Engineer: A leucine on a loop, with a glutamate beside it, marks this site on the target, pyridoxine/pyridoxamine 5'-phosphate oxidase from Gloeothece citriformis.

The target sequence is: MDQSIADLRKNYTLTGLTEAEANPNPFVQFRLWFNQALEAQFLEPNAMTIATVTPDGKPSARMVLLKDFDERGFVFYTNYDSAKGQQLAQTPWAALVFWWDALERQVRIEGTVEKVSQEESDAYFASRPWESRLGAWVSDQSRVIESREVLENRLQALKDKYQAQDVPRPPHWGGFRVMPEKIEFWQGRPNRLHDRLCYKWIEGEKWIIERLSP

The starting minibinder, 91 residues long, is: SKSIAEIYNELFSAALERYARENDDELAAEIFKEIQREGYEEIKALEGLSPEELAKGIRAIYHKHKVFLEDDSDAYQLLYGVFLRVLGSVR

Structure prediction before any mutation:
């Protein structure tokens, strides 16, 4: 019959996560869980919370979308002039949280942050749908919008200006890479004895795995 | 019982009322009312499909409308939250 969310949750909570079966490379382990989230038909499997720090030490958090990852880290794209962009420029540390509720899974990532290269931002921007690329320019104007008609006229003017031609990346639009020092995988289990495996980077050496209390 | 399009409208209206109270952004609220109206008709056109095909269509409608929103805006999160809950109602 119907493969329900309850059935998916049951499969992974019964399987669990053990040190013996977890990949020693946390990026390989993350790829496995991410692919399983993609297969689980989440609306946005790449949605994650990013926590940043204001210049005076206060936490700030909001949702962003993971756009790429590899052993260098986890990449998202944003407006560099946004509050989060300015906070990351001043205090280049972030925490990321993925919550895949249907699988009873959480991933927590903590690390330093840097901008990706202009070439990497250009390549990713160019890969986006034409209308998405235009939308990035609408937000660039950062002005009080007096009406929907003004917004629609601005969008139409951009459509007329570019007309299926390449749309260049706005300078304020670009990527950040979170370079992890810790990655924690959390798997919900029956009886609330959840699995928590924390990978810690030992600089210049390797990832060490520690099991944490549920 | 309520159709999926009616559920969508109720969820969207509730989220929009909360958004308007918290953000004081009349322009964004008007844009969302248009998205709500378009989405209602689009989802209504999918009624009668299997749950799997209905869910697939609803995800496509979501992605169509999110194209013009910044990934990390309150407006984006409203749209995401509504469609997430609508998908949870598909049976």

Analyst: All the structures and binding outcomes here are predicted, not measured. Each mutant changes the binder and is ranked against the baseline, the best design so far.

Engineer: Could D25N with V67L weaken the interaction?

Analyst: Unlikely; predicted binding is far stronger, and this becomes the baseline. The binder's loop residue Asp25 has no steady partner, whereas Asn25 hydrogen-bonds to the backbone of target Val138. In helix 3, Val67 only grazes target Ser132; the longer Leu67 packs against target Pro129 and Glu131 and makes a backbone hydrogen bond to Ser132. The binder shifts, and its Asp71 loses a salt bridge to target Lys67. Neither change can be credited alone.

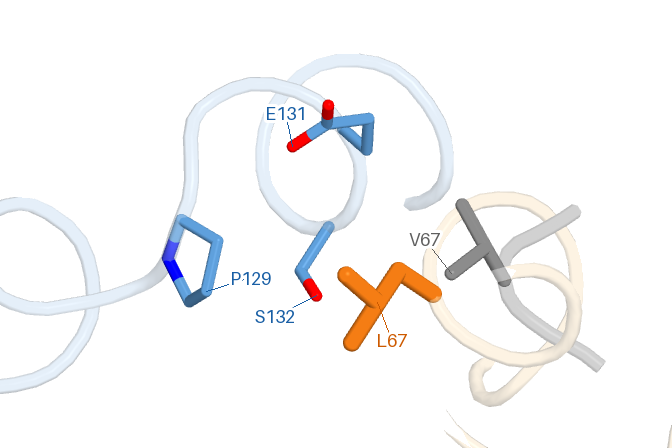
V67L beside target Pro129, Glu131 and Ser132, with the old side chain gray, the new one orange and target residues blue. These views use one predicted model apiece and draw its polar contacts as dashes; some don't hold up in repeat predictions, and the text doesn't count them.

Engineer: Tell me whether N25M affects binding.

Analyst: It seems to: predicted binding weakens. Methionine's side chain cannot replace the amide's hydrogen bond to target Val138 and merely brushes target Val144. The binder moves, suggesting that the bond helps position it.

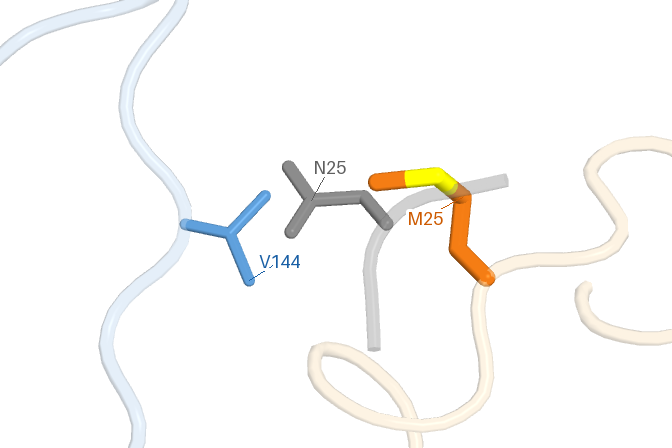
N25M near target Val144, with the old binder laid onto the new pose.

Engineer: Can the mutant with Y76P and L87I out-bind the baseline?

Analyst: No, it is predicted to fall far short. In the baseline's helix 4, Tyr76 rests on target Glu44, Met63 and Leu65, and Leu87 on target Leu43. The mutant cannot be placed reliably. Proline may disrupt the helix, but its effect is not isolated.

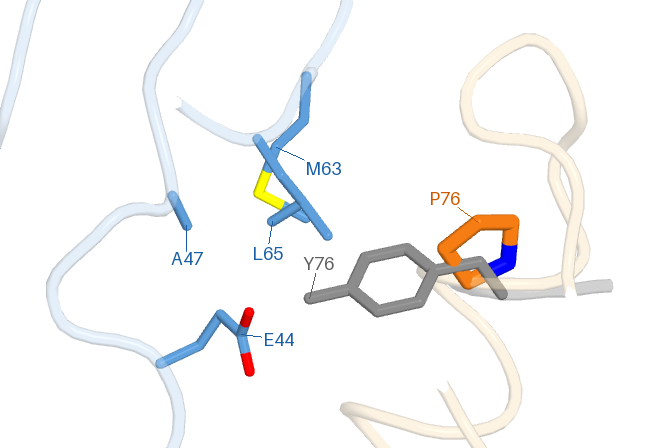
Y76P with target Glu44, Met63 and Leu65.

Engineer: What is the expected affinity change for D71E?

Analyst: A predicted decrease. From a binder loop, Asp71 forms a salt bridge with target Arg128, lies against target Ala136 and hydrogen-bonds to target Trp173. Glu71 meets target Leu65 and Lys67 instead, in a shifted pose. The charge is unchanged, so the extra length probably spoils the fit.

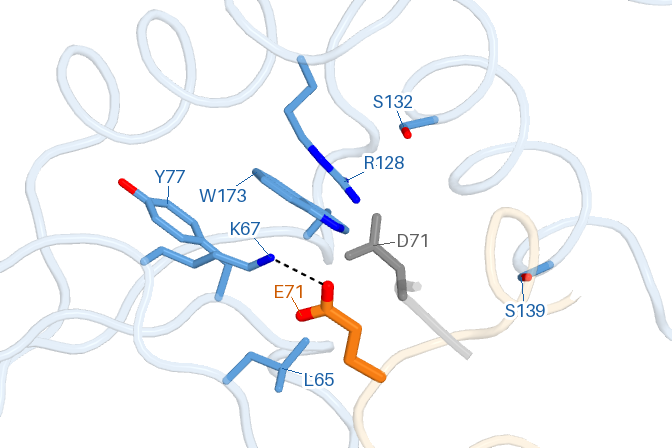
D71E among target Leu65, Lys67, Arg128 and Trp173.

Engineer: Could L67N with D71P weaken the interaction?

Analyst: Yes, modelled binding is far weaker. Both positions leave their partners as the binder moves: Asn67 hydrogen-bonds to target Asn46 and Lys67, while Pro71 lies on target Met63, Val64 and Leu65. Losing both leucine's packing and aspartate's salt bridge plausibly outweighs these gains.

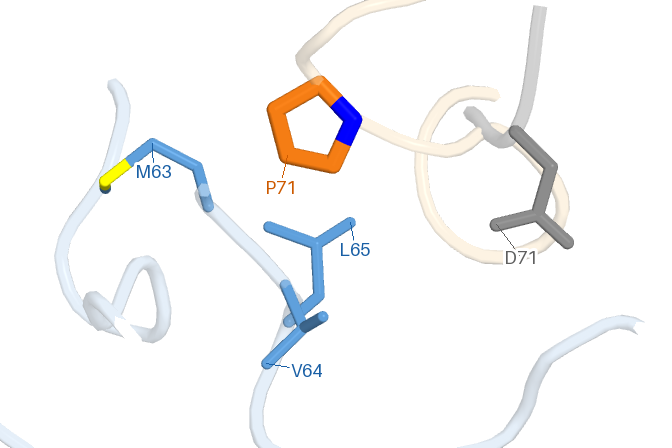
D71P by target Met63, Val64 and Leu65, with the old binder laid onto the new pose.

Engineer: Does H63S affect how the binder binds?

Analyst: It appears to: computed binding weakens. His63, in the binder's helix 3, hydrogen-bonds to the backbone of target Leu43. Serine keeps no lasting contact, probably because it is too short to reach.

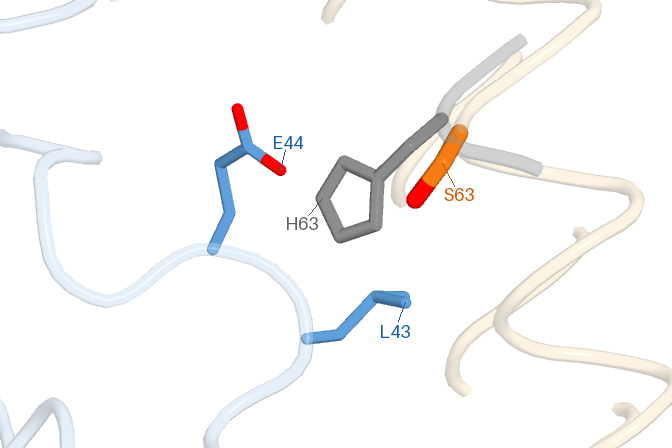
H63S beside target Leu43 and Glu44.

Engineer: Can R59Y with L84Y beat the baseline?

Analyst: No, its predicted binding falls short. In helix 3, Tyr59 stays against target Leu43 but lacks arginine's hydrogen bond to the target Gln41 backbone. In helix 4, binder position 84 trades a glancing contact with target Leu43 for a hydrogen bond to target Asp101. Either change could be responsible.

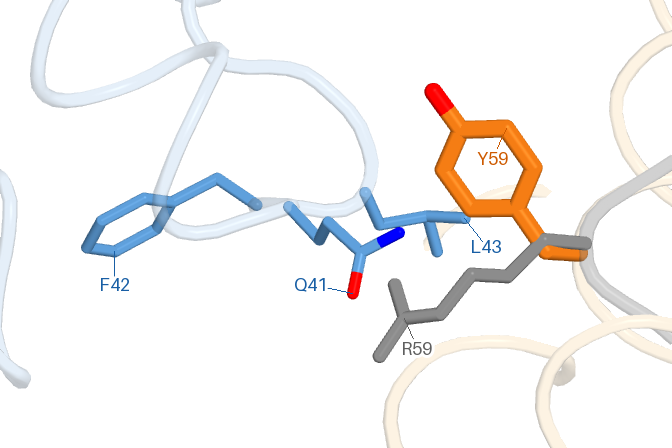
R59Y with target Gln41, Phe42 and Leu43.

Engineer: How is affinity expected to move with D24S?

Analyst: Downward, in the prediction. Neither residue at this binder loop position holds on to the target, so direct contacts don't explain it. The pose shifts and binder Asn25 loses its bond to target Val138, so Asp24 may help shape the loop.

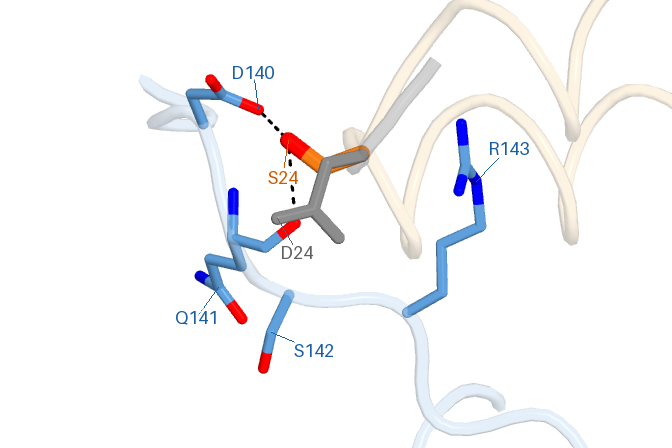
D24S near target Asp140, Gln141, Ser142 and Arg143.

Engineer: Could I31T with L67N loosen binding?

Analyst: Yes, a large loss is predicted. Ile31, in the binder's helix 2, nestles against target Val138 and Leu155, while Thr31 has no stable contact. Binder Asn67 only skims target Pro129 and Ser132, and the pose shifts. Both changes put polar groups where hydrocarbon was packed, which likely explains their joint cost.

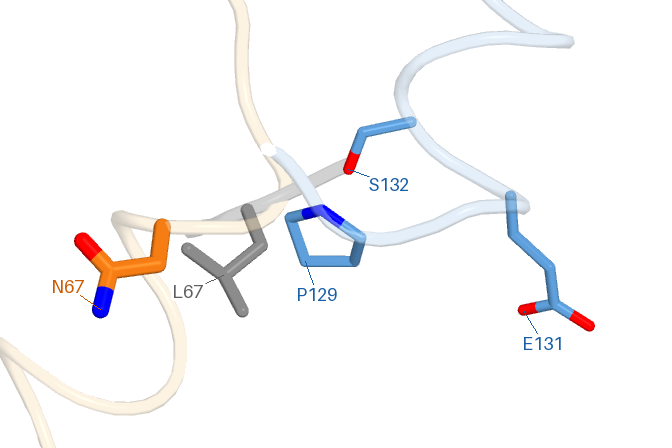
L67N beside target Pro129, Glu131 and Ser132.

Engineer: Tell me whether S50P affects binding.

Analyst: It doesn't appear to; predicted binding is about the same. Neither serine nor proline in this binder loop engages the target, and the baseline keeps serine.

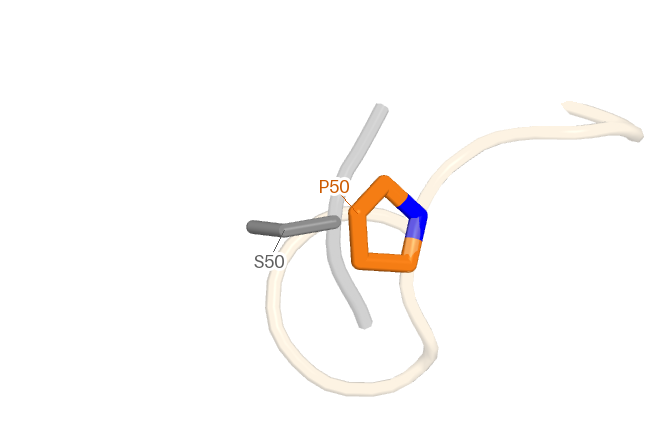
S50P, with no target residue close enough to draw.

Engineer: Can the L27A mutant out-bind the baseline?

Analyst: No, it is modelled as weaker. Leu27, in the binder's helix 2, covers a hydrophobic patch of target Val138, Leu151 and Leu155. Ala27 sits by target Glu146 instead, and binder Ile31 also leaves the patch as the pose moves. Alanine seems too small to hold the helix there.

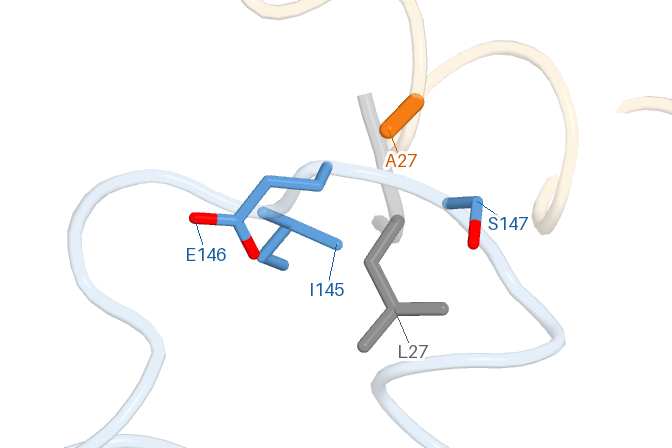
L27A near target Ile145, Glu146 and Ser147, with the old binder laid onto the new pose.

Engineer: What affinity change is expected for A28V?

Analyst: None to speak of is predicted. Ala28, in the same helix, grazes target Val138, and valine adds only a light touch on target Ser139. The added bulk apparently finds little to pack against, and the baseline stands.

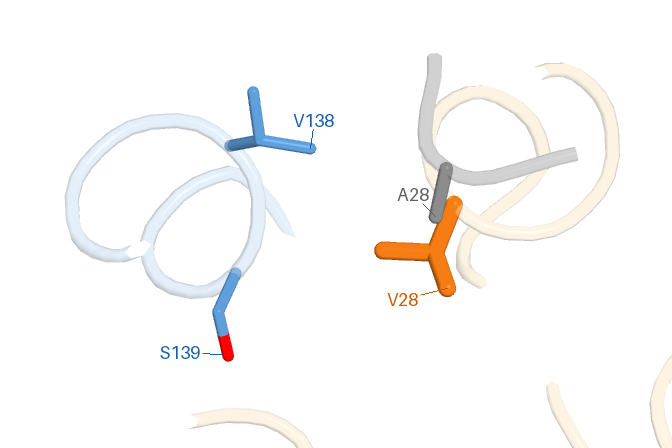
A28V beside target Val138 and Ser139.

Engineer: Could S73D weaken the interaction?

Analyst: Unlikely; it is predicted to strengthen it, and the change joins the baseline. Ser73, in the binder's helix 4, scarcely reaches target Met63 and Lys84. Asp73 forms a salt bridge with that lysine, the probable source of the gain. Elsewhere, binder Asn25 adds a hydrogen bond to the target Gln141 backbone.

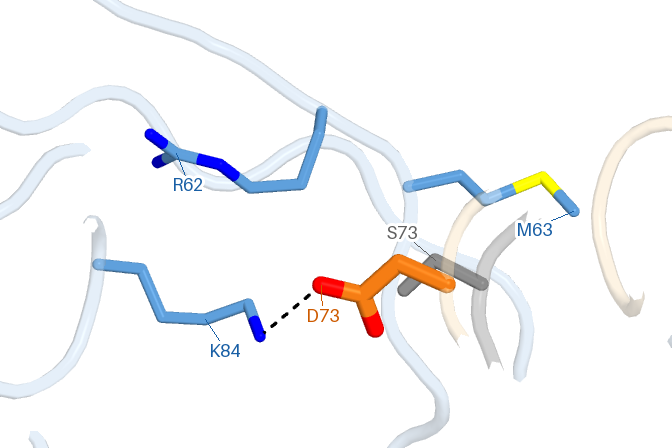
S73D with target Arg62, Met63 and Lys84.

Engineer: Do E26F and Y62L together affect binding?

Analyst: They seem to: predicted binding weakens greatly. In helix 2, Phe26 keeps glutamate's contact with target Leu151 but loses target Ile145. In helix 3, Leu62 keeps tyrosine's contact with target Leu43 but loses target Glu44. Either loss may contribute.

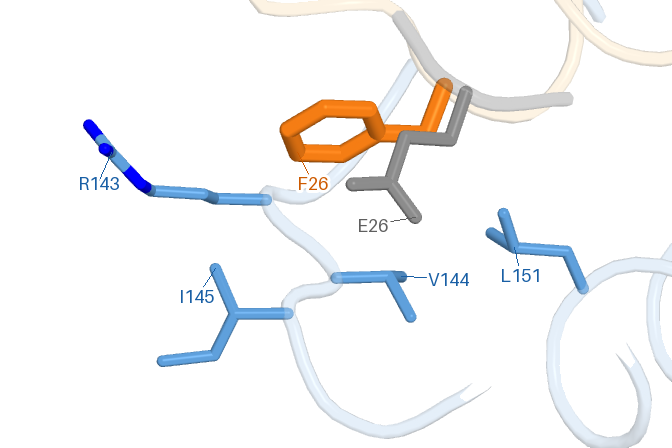
E26F near target Ile145 and Leu151.

Engineer: Can Y76L out-bind the baseline?

Analyst: Yes, it is predicted to, and it becomes the baseline. In helix 4, Leu76 gives up tyrosine's hydrogen bond and packing with target Glu44 but stays on target Met63 and Leu65. An aliphatic side chain may suit those nonpolar strand residues better, though the contacts don't fully explain the gain.

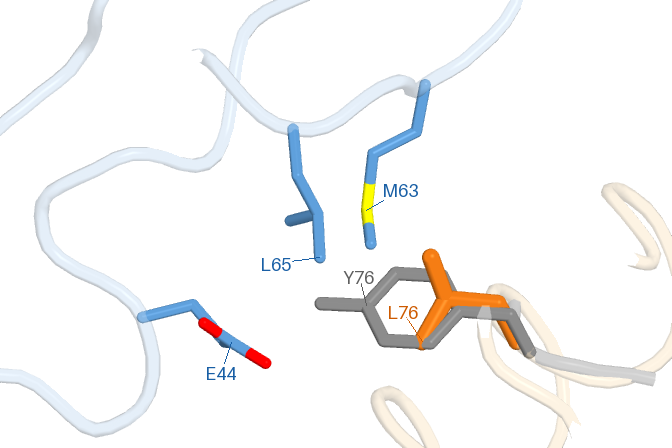
Y76L with target Glu44, Met63 and Leu65.

Engineer: What is the expected affinity change for K66Y?

Analyst: A large predicted decrease. Lys66, in the binder's helix 3, lies against target Glu44 and forms a salt bridge with it. The mutant has no dependable bound arrangement, plausibly because neutral tyrosine cannot supply that charge pairing.

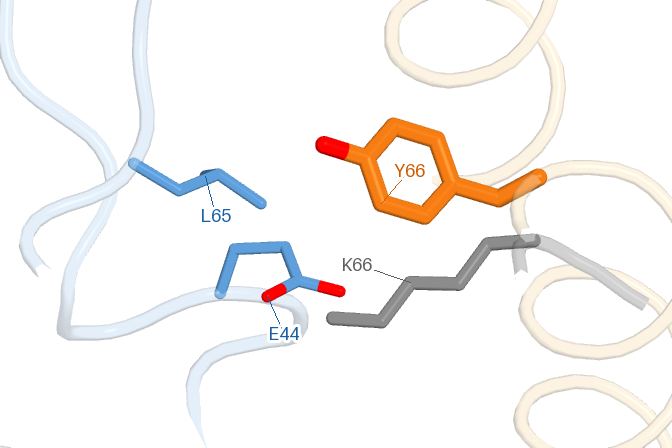
K66Y beside target Glu44 and Leu65.

Engineer: Which design ranks highest overall?

Analyst: The one carrying D25N, V67L, S73D and Y76L. It is predicted to bind far better than the start, with a confidently modelled interface.

Its sequence is: SKSIAEIYNELFSAALERYARENDNELAAEIFKEIQREGYEEIKALEGLSPEELAKGIRAIYHKHKLFLEDDDDALQLLYGVFLRVLGSVR

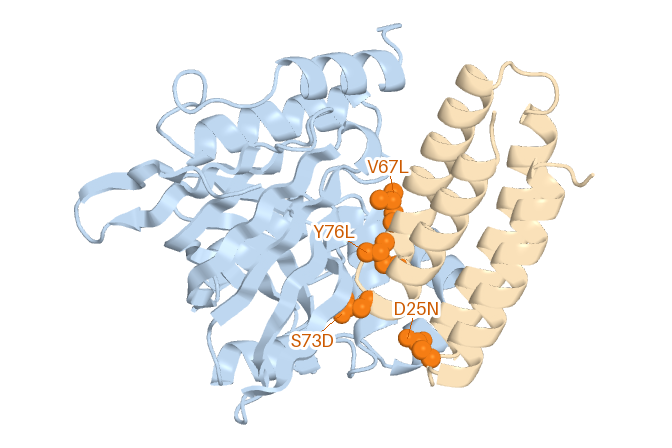
The final complex, with the target pale blue, the binder pale orange and side chains that differ from the start as orange spheres.

Engineer: So what does this target want from a binder?

Analyst: The predictions favor hydrophobic side chains spread across the site: binder Leu27 and Ile31 around target Val138, binder Leu67 and Phe68 along the target stretch from Pro129 to Leu134, and binder Leu76 on target Met63 and Leu65. Binder Tyr62, Tyr80 and Leu87 gather around the target's loop leucine, Leu43.

They also favor matched charges, with binder Lys66 facing target Glu44, a short acid at binder position 71 facing target Arg128, and binder Asp73 facing target Lys84. Binder Asn25 and His63 supply hydrogen bonds to the target backbone.

They disfavor shrinking binder Leu27 or His63, lengthening Asp71, putting methionine at 25 or tyrosine at 66, and swapping Asp24 for serine, even though that residue has no steady target contact. Polar replacements at binder positions 31 and 67 and prolines at 71 and 76 also look risky, but that evidence comes only from paired changes.